# Exploring a nanobody interface with a DUF4224 protein

The target is a DUF4224 domain-containing protein from Comamonadaceae.

Target sequence: MSEYLSNAELHQLTGYARSAEQTAWLKFRSIPHKQDGSRVIVSRVHVQSWLEGKPVLARAGMNVAAIR

Starting nanobody, numbered sequentially along the chain: EVQLVESGGGVVQPGRSLRLSCAASGFTFSSDFMHWVRQAPGKGLEWIGNIFSGGGTFYNPSLKSLVTISRDDSTNTLYLQMNSLRAEDTAIYYCARLKGMLLPPGAAGSYWGKGTLVTVSS

All structures and binding effects here are computed predictions, with no experimental measurements behind them.

## Step 1: L to G at position 102

The starting design is the first reference. In its CDR3 loop, L102 rests against the target's W50 and A66. With glycine there, the variant ties with the reference in silico, so leucine stays. The binder shifts and G102 makes no lasting contact, which suggests that the leucine's packing is dispensable.

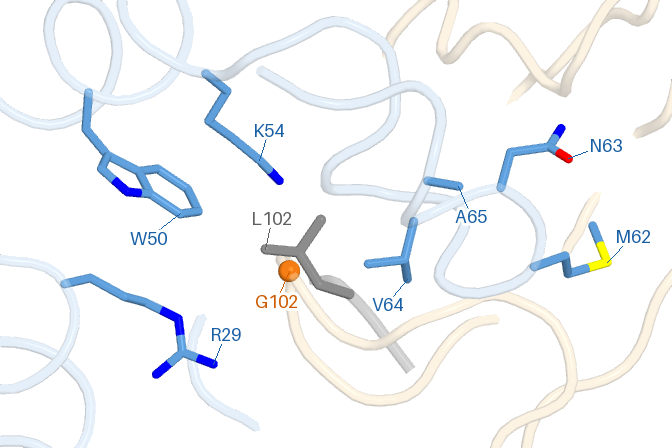
L to G at position 102, with the old side chain in gray, the new residue in orange and target residues, including W50, V64 and A65, in blue. In every panel, a dashed line is a polar contact in that particular model; the description keeps to bonds found in a majority of the models.

## Step 2: L to M at position 103

Next along CDR3, L103 only grazes the target's A65 and I67. Methionine is neither superior nor inferior by the score and is not kept. The pose moves, and M103 finds no steady partner. Neither hydrophobic side chain seems to contribute much here.

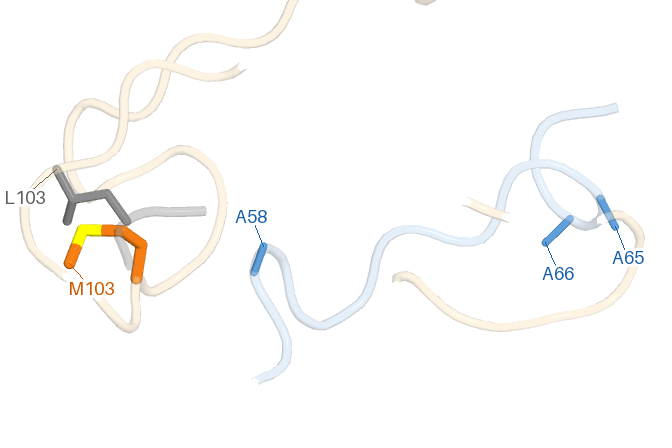
L to M at position 103, near target A58, A65 and A66.

## Step 3: G to L at position 55

G55, in CDR2, has no consistent contact with the target. The leucine variant is far less likely to bind, by the model, and is dropped. It cannot be placed reliably on the target, so there are no new contacts to interpret. Glycine takes little room and allows unusual backbone angles, and the loop may need either property.

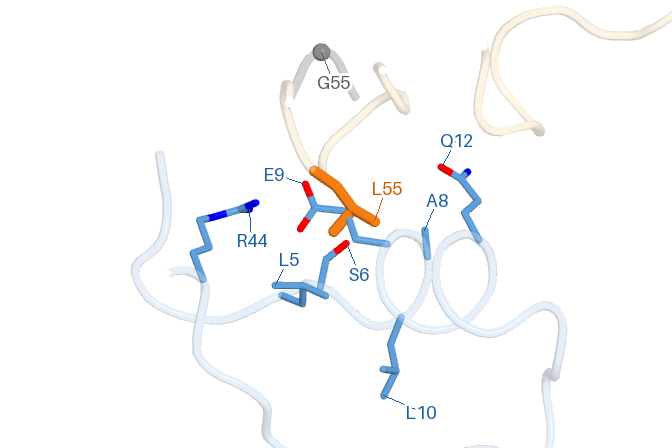
G to L at position 55, overlaid on the reference pose, with target residues including L5, E9, Q12 and R44.

## Step 4: L to F at position 102

This change puts an aromatic ring in place of the CDR3 leucine that meets target W50 and A66. By the score, the two designs are about level, and the reference stands. In an altered pose, F102 still lies against W50, while the binder's F58 picks up target L5. Since glycine and phenylalanine fare alike, size appears to matter little at position 102.

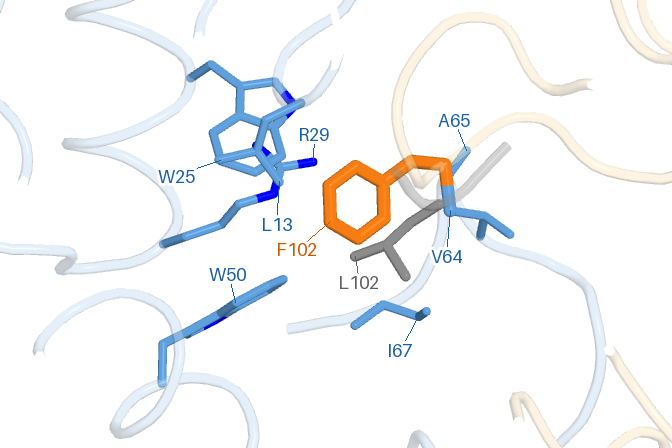
L to F at position 102, among target residues including L13, W25 and W50.

## Step 5: Y to I at position 59

Y59 of CDR2 brushes the target's Q48 and L51. Isoleucine leaves the predicted likelihood of binding much the same and is not carried forward. The binder repositions, with I59 just reaching Q48. The tyrosine's ring and hydroxyl probably do little for the interface.

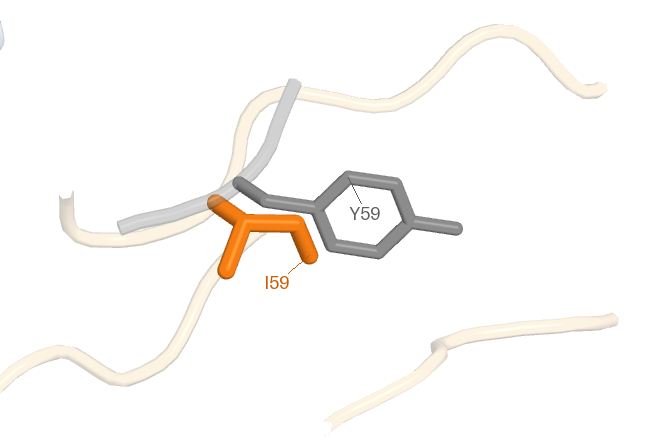
Y to I at position 59, with no target residue close enough to draw.

## Step 6: P to S at position 105

In CDR3, P105 sits against the target's R68. The serine variant performs on a par with the reference in silico, so proline remains. S105 has no regular contact in the shifted pose, implying that the packing on R68 is worth little.

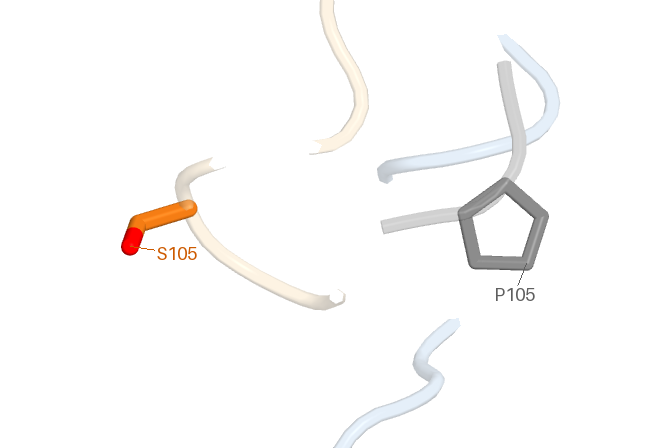
P to S at position 105, with the old binder laid onto the new pose and no target residue in drawing range.

## Step 7: Y to L at position 59

Leucine now replaces the CDR2 tyrosine that skims target Q48 and L51. The model finds this variant about as likely to bind as the reference, which is retained. Although the pose changes, L59 keeps both faint contacts. As with isoleucine, the result fits a position at the edge of the interface.

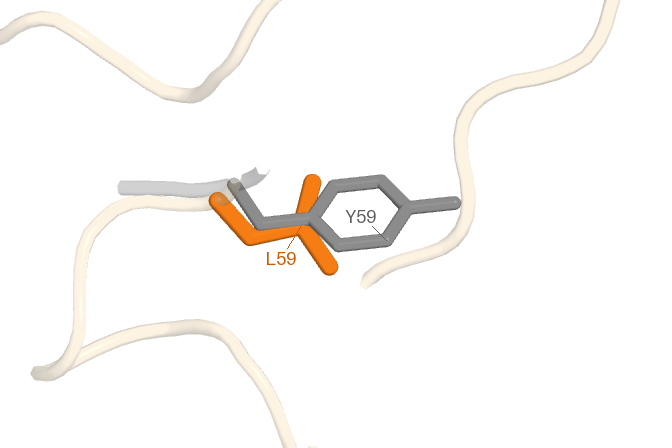
Y to L at position 59, with no target residue near enough to show.

## Step 8: F to N at position 58

The ring of F58, in CDR2, lies across R44, V47, Q48 and L51 on a target helix. Asparagine underperforms by a wide margin in silico and is rejected. No trustworthy pose emerges. A small polar amide probably cannot cover the surface formed by valine, leucine and the carbon stems of arginine and glutamine.

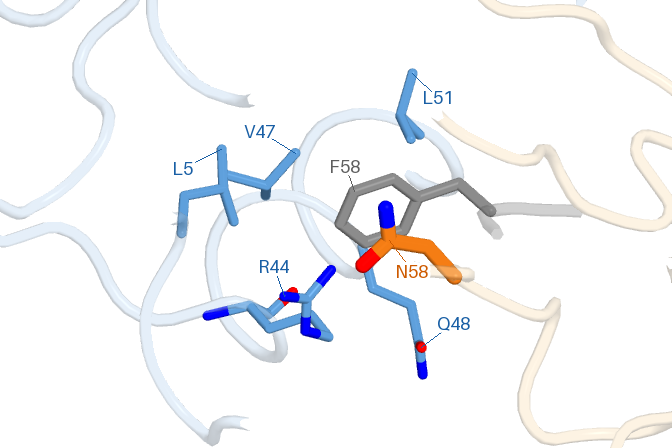
F to N at position 58, with target L5, R44, V47, Q48 and L51.

## Step 9: P to G at position 105

Here flexible glycine replaces the rigid CDR3 proline that touches target R68. The result is roughly a draw by the score, and the reference is unchanged. The binder moves, G105 holds no steady contact, and framework residue P61 loses its packing against target L51. Together with serine, this suggests that the starting loop does not depend on proline's stiffness here.

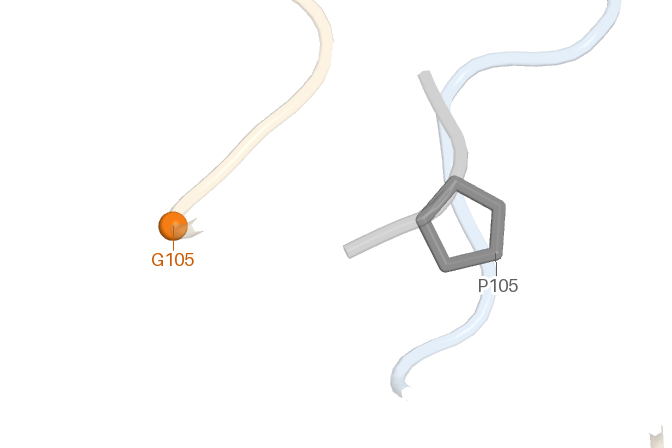
P to G at position 105, with the old binder overlaid on the new pose and no target residue close enough to appear.

## Step 10: P to D at position 104

The neighboring CDR3 proline, P104, makes only glancing contact with target A65 and R68. Aspartate outperforms it in silico, and this variant becomes the reference.

The contacts do not explain the gain. D104 has no stable partner, and in the new pose the binder's M101 loses its backbone-to-backbone hydrogen bond with target L13. A freer loop or the added negative charge could help, but both are conjecture.

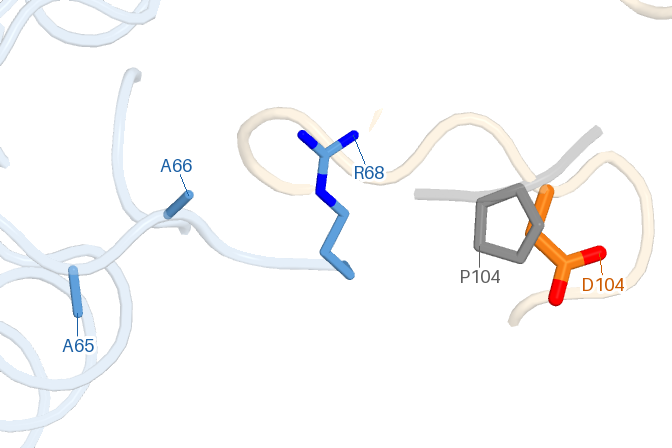
P to D at position 104, beside target A65, A66 and R68.

## Step 11: S to Y at position 53

S53, in CDR2, holds the target's Q12 through both backbone and side-chain hydrogen bonding. Tyrosine is far inferior by the score, so serine stays. The model cannot settle on a dependable pose for the variant. Tyrosine also carries a hydroxyl, but at the end of a bulky ring that probably prevents the same close approach to Q12.

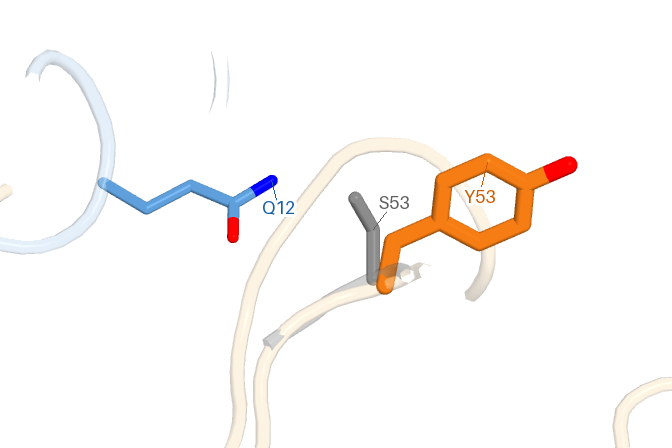
S to Y at position 53, with the variant laid onto the reference pose beside target Q12.

## Step 12: M to F at position 101

In the current reference, M101 of CDR3 nestles against target L13 and W25. Phenylalanine makes binding less likely, by the model, and is set aside. F101 keeps L13 but not W25, and as the pose adjusts, the binder's K99 comes away from target G15. A flexible methionine may follow this hydrophobic surface more closely than a rigid ring can.

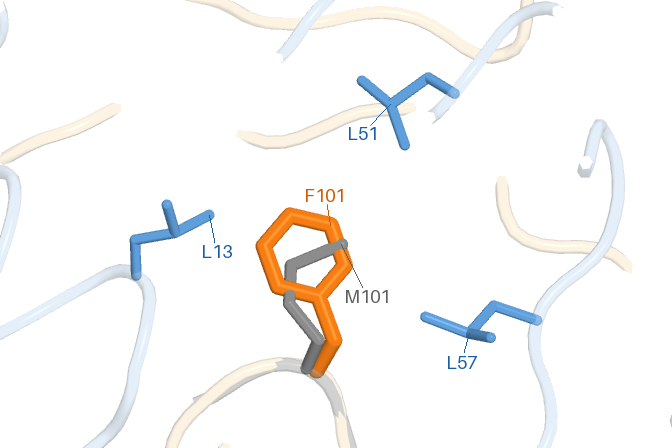
M to F at position 101, with the old binder laid onto the new pose near target L13, L51 and L57.

## Step 13: S to N at position 53

Asparagine takes the place of the CDR2 serine that hydrogen-bonds to target Q12. The variant underperforms in silico and is not adopted. N53 still bonds to Q12 in a shifted pose, but the backbone hydrogen bond is gone. Read alongside tyrosine, this suggests that the position needs a small side chain as well as the ability to hydrogen-bond.

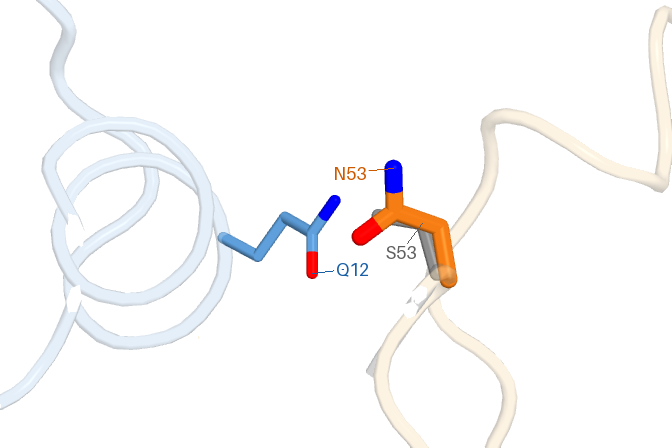
S to N at position 53, next to target Q12.

## Step 14: G to S at position 54

G54, also in CDR2, has no persistent contact with the target. Serine proves superior by the score and joins D104 in the reference. The binder resettles, with S54 packing against target E9 and hydrogen-bonding to it. A small hydroxyl donor suits a glutamate's carboxylate, so this added contact plausibly accounts for the gain.

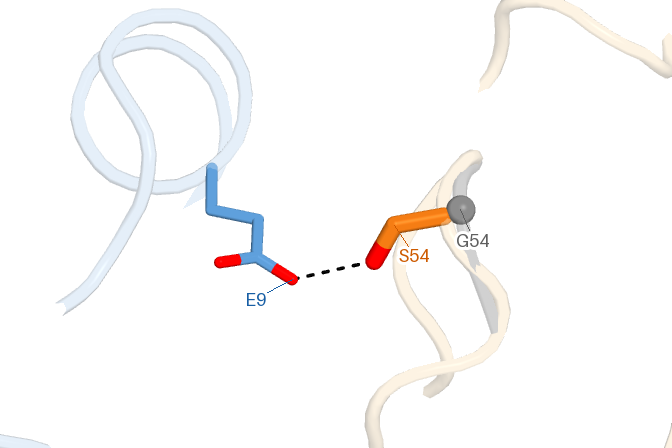
G to S at position 54, with the old binder overlaid on the new pose beside target E9.

## Step 15: K to L at position 99

K99, in CDR3, leans on G15 in a target loop. By the model, leucine makes the design much less likely to bind, and lysine is retained. The pose changes and L99 has no steady hold on the target. The shorter, branched side chain may be unable to reach G15, though losing the positive charge could matter too.

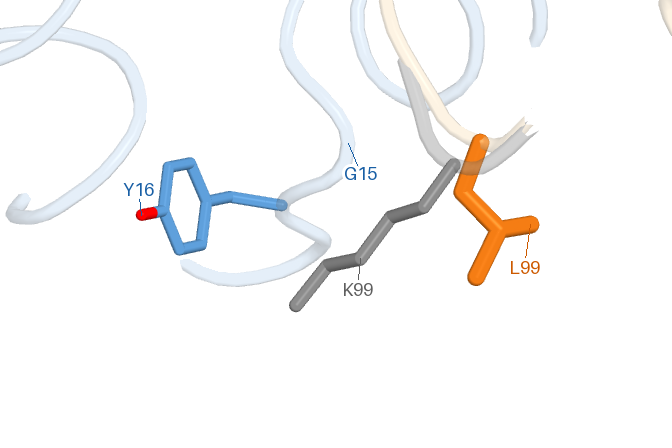
K to L at position 99, near target G15 and Y16.

## Step 16: P to Q at position 105

In the present reference, CDR3's P105 no longer has a regular target contact. Glutamine is inferior by the score and is left out.

Q105 barely reaches target R59, while the rearranged complex gains contacts elsewhere: binder L45 against target M62, binder W112 against target I67, and a salt bridge from binder D104 to target R29. These additions do not explain the decline. Serine and glycine are neutral here in the starting design, so the cost may reflect glutamine itself or the changed reference.

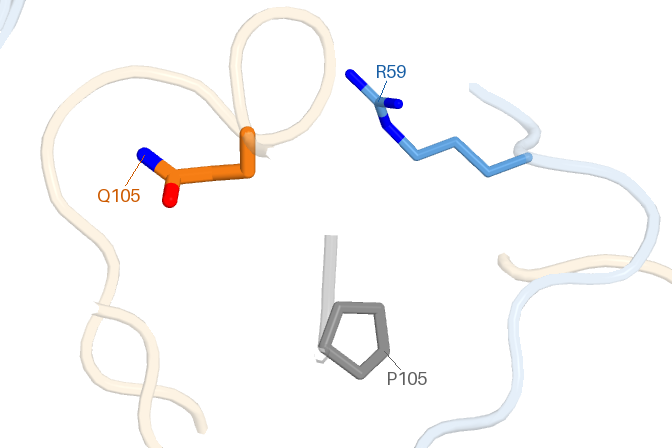
P to Q at position 105, with the old binder laid onto the new pose near target R59.

## Step 17: D to S at position 32

D32, in CDR1, makes no sustained contact with the target. The serine variant outperforms the reference in silico and replaces it. In the adjusted pose, S32 only brushes target Q12, which seems too little to explain the result. Removing a negative charge beside the interface may ease repulsion or lower the cost of shedding water.

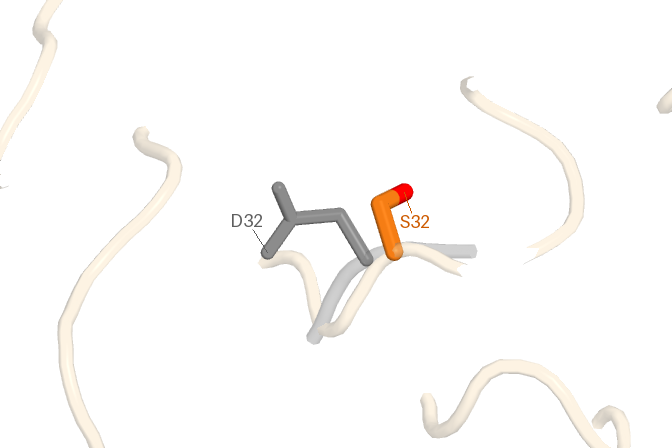
D to S at position 32, with no target residue close enough to draw.

## What the predictions favor for this target

The best design in the series carries D to S at position 32, G to S at position 54 and P to D at position 104. It is far superior to the start by the score, and its interface is predicted with confidence.

Final sequence: EVQLVESGGGVVQPGRSLRLSCAASGFTFSSSFMHWVRQAPGKGLEWIGNIFSSGGTFYNPSLKSLVTISRDDSTNTLYLQMNSLRAEDTAIYYCARLKGMLLDPGAAGSYWGKGTLVTVSS

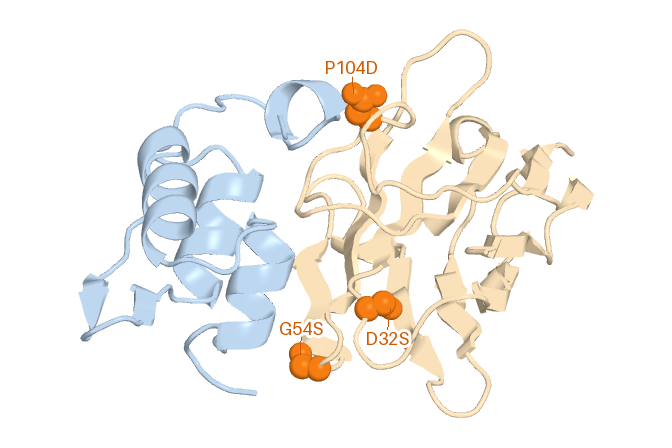
The whole final complex, with the target in pale blue, the binder in pale orange and side chains that differ from the start as orange spheres.

The predictions favor a binder that covers two helical patches. On the first, binder F33 and F52 pack against target Q12 and L13, with F52 also reaching E9. Small polar residues supply the hydrogen bonds: binder S53 to target Q12, binder S54 to target E9, and a backbone bond between binder S31 and Q12.

On the second, the model prefers a broad hydrophobic side chain at binder position 58, where phenylalanine spans target R44, V47, Q48 and L51, plus nearby L5. The framework contributes too, although no step varies it. Its W47 and P61 meet target L51, its K64 forms a salt bridge with target E52, and its L45 rests on target V64.

In CDR3, long, flexible side chains are favored at two positions: lysine at 99 against target G15, and methionine at 101 against target L13, W25 and W50. Aspartate at binder position 104 and serine at 32 are also preferred, for reasons the contacts leave open, while positions 59, 102 and 103 tolerate the substitutions tried.

The changes to avoid, by the model, are a larger residue at 53, leucine in place of glycine at 55, a small amide at 58, leucine at 99, phenylalanine at 101 and glutamine at 105.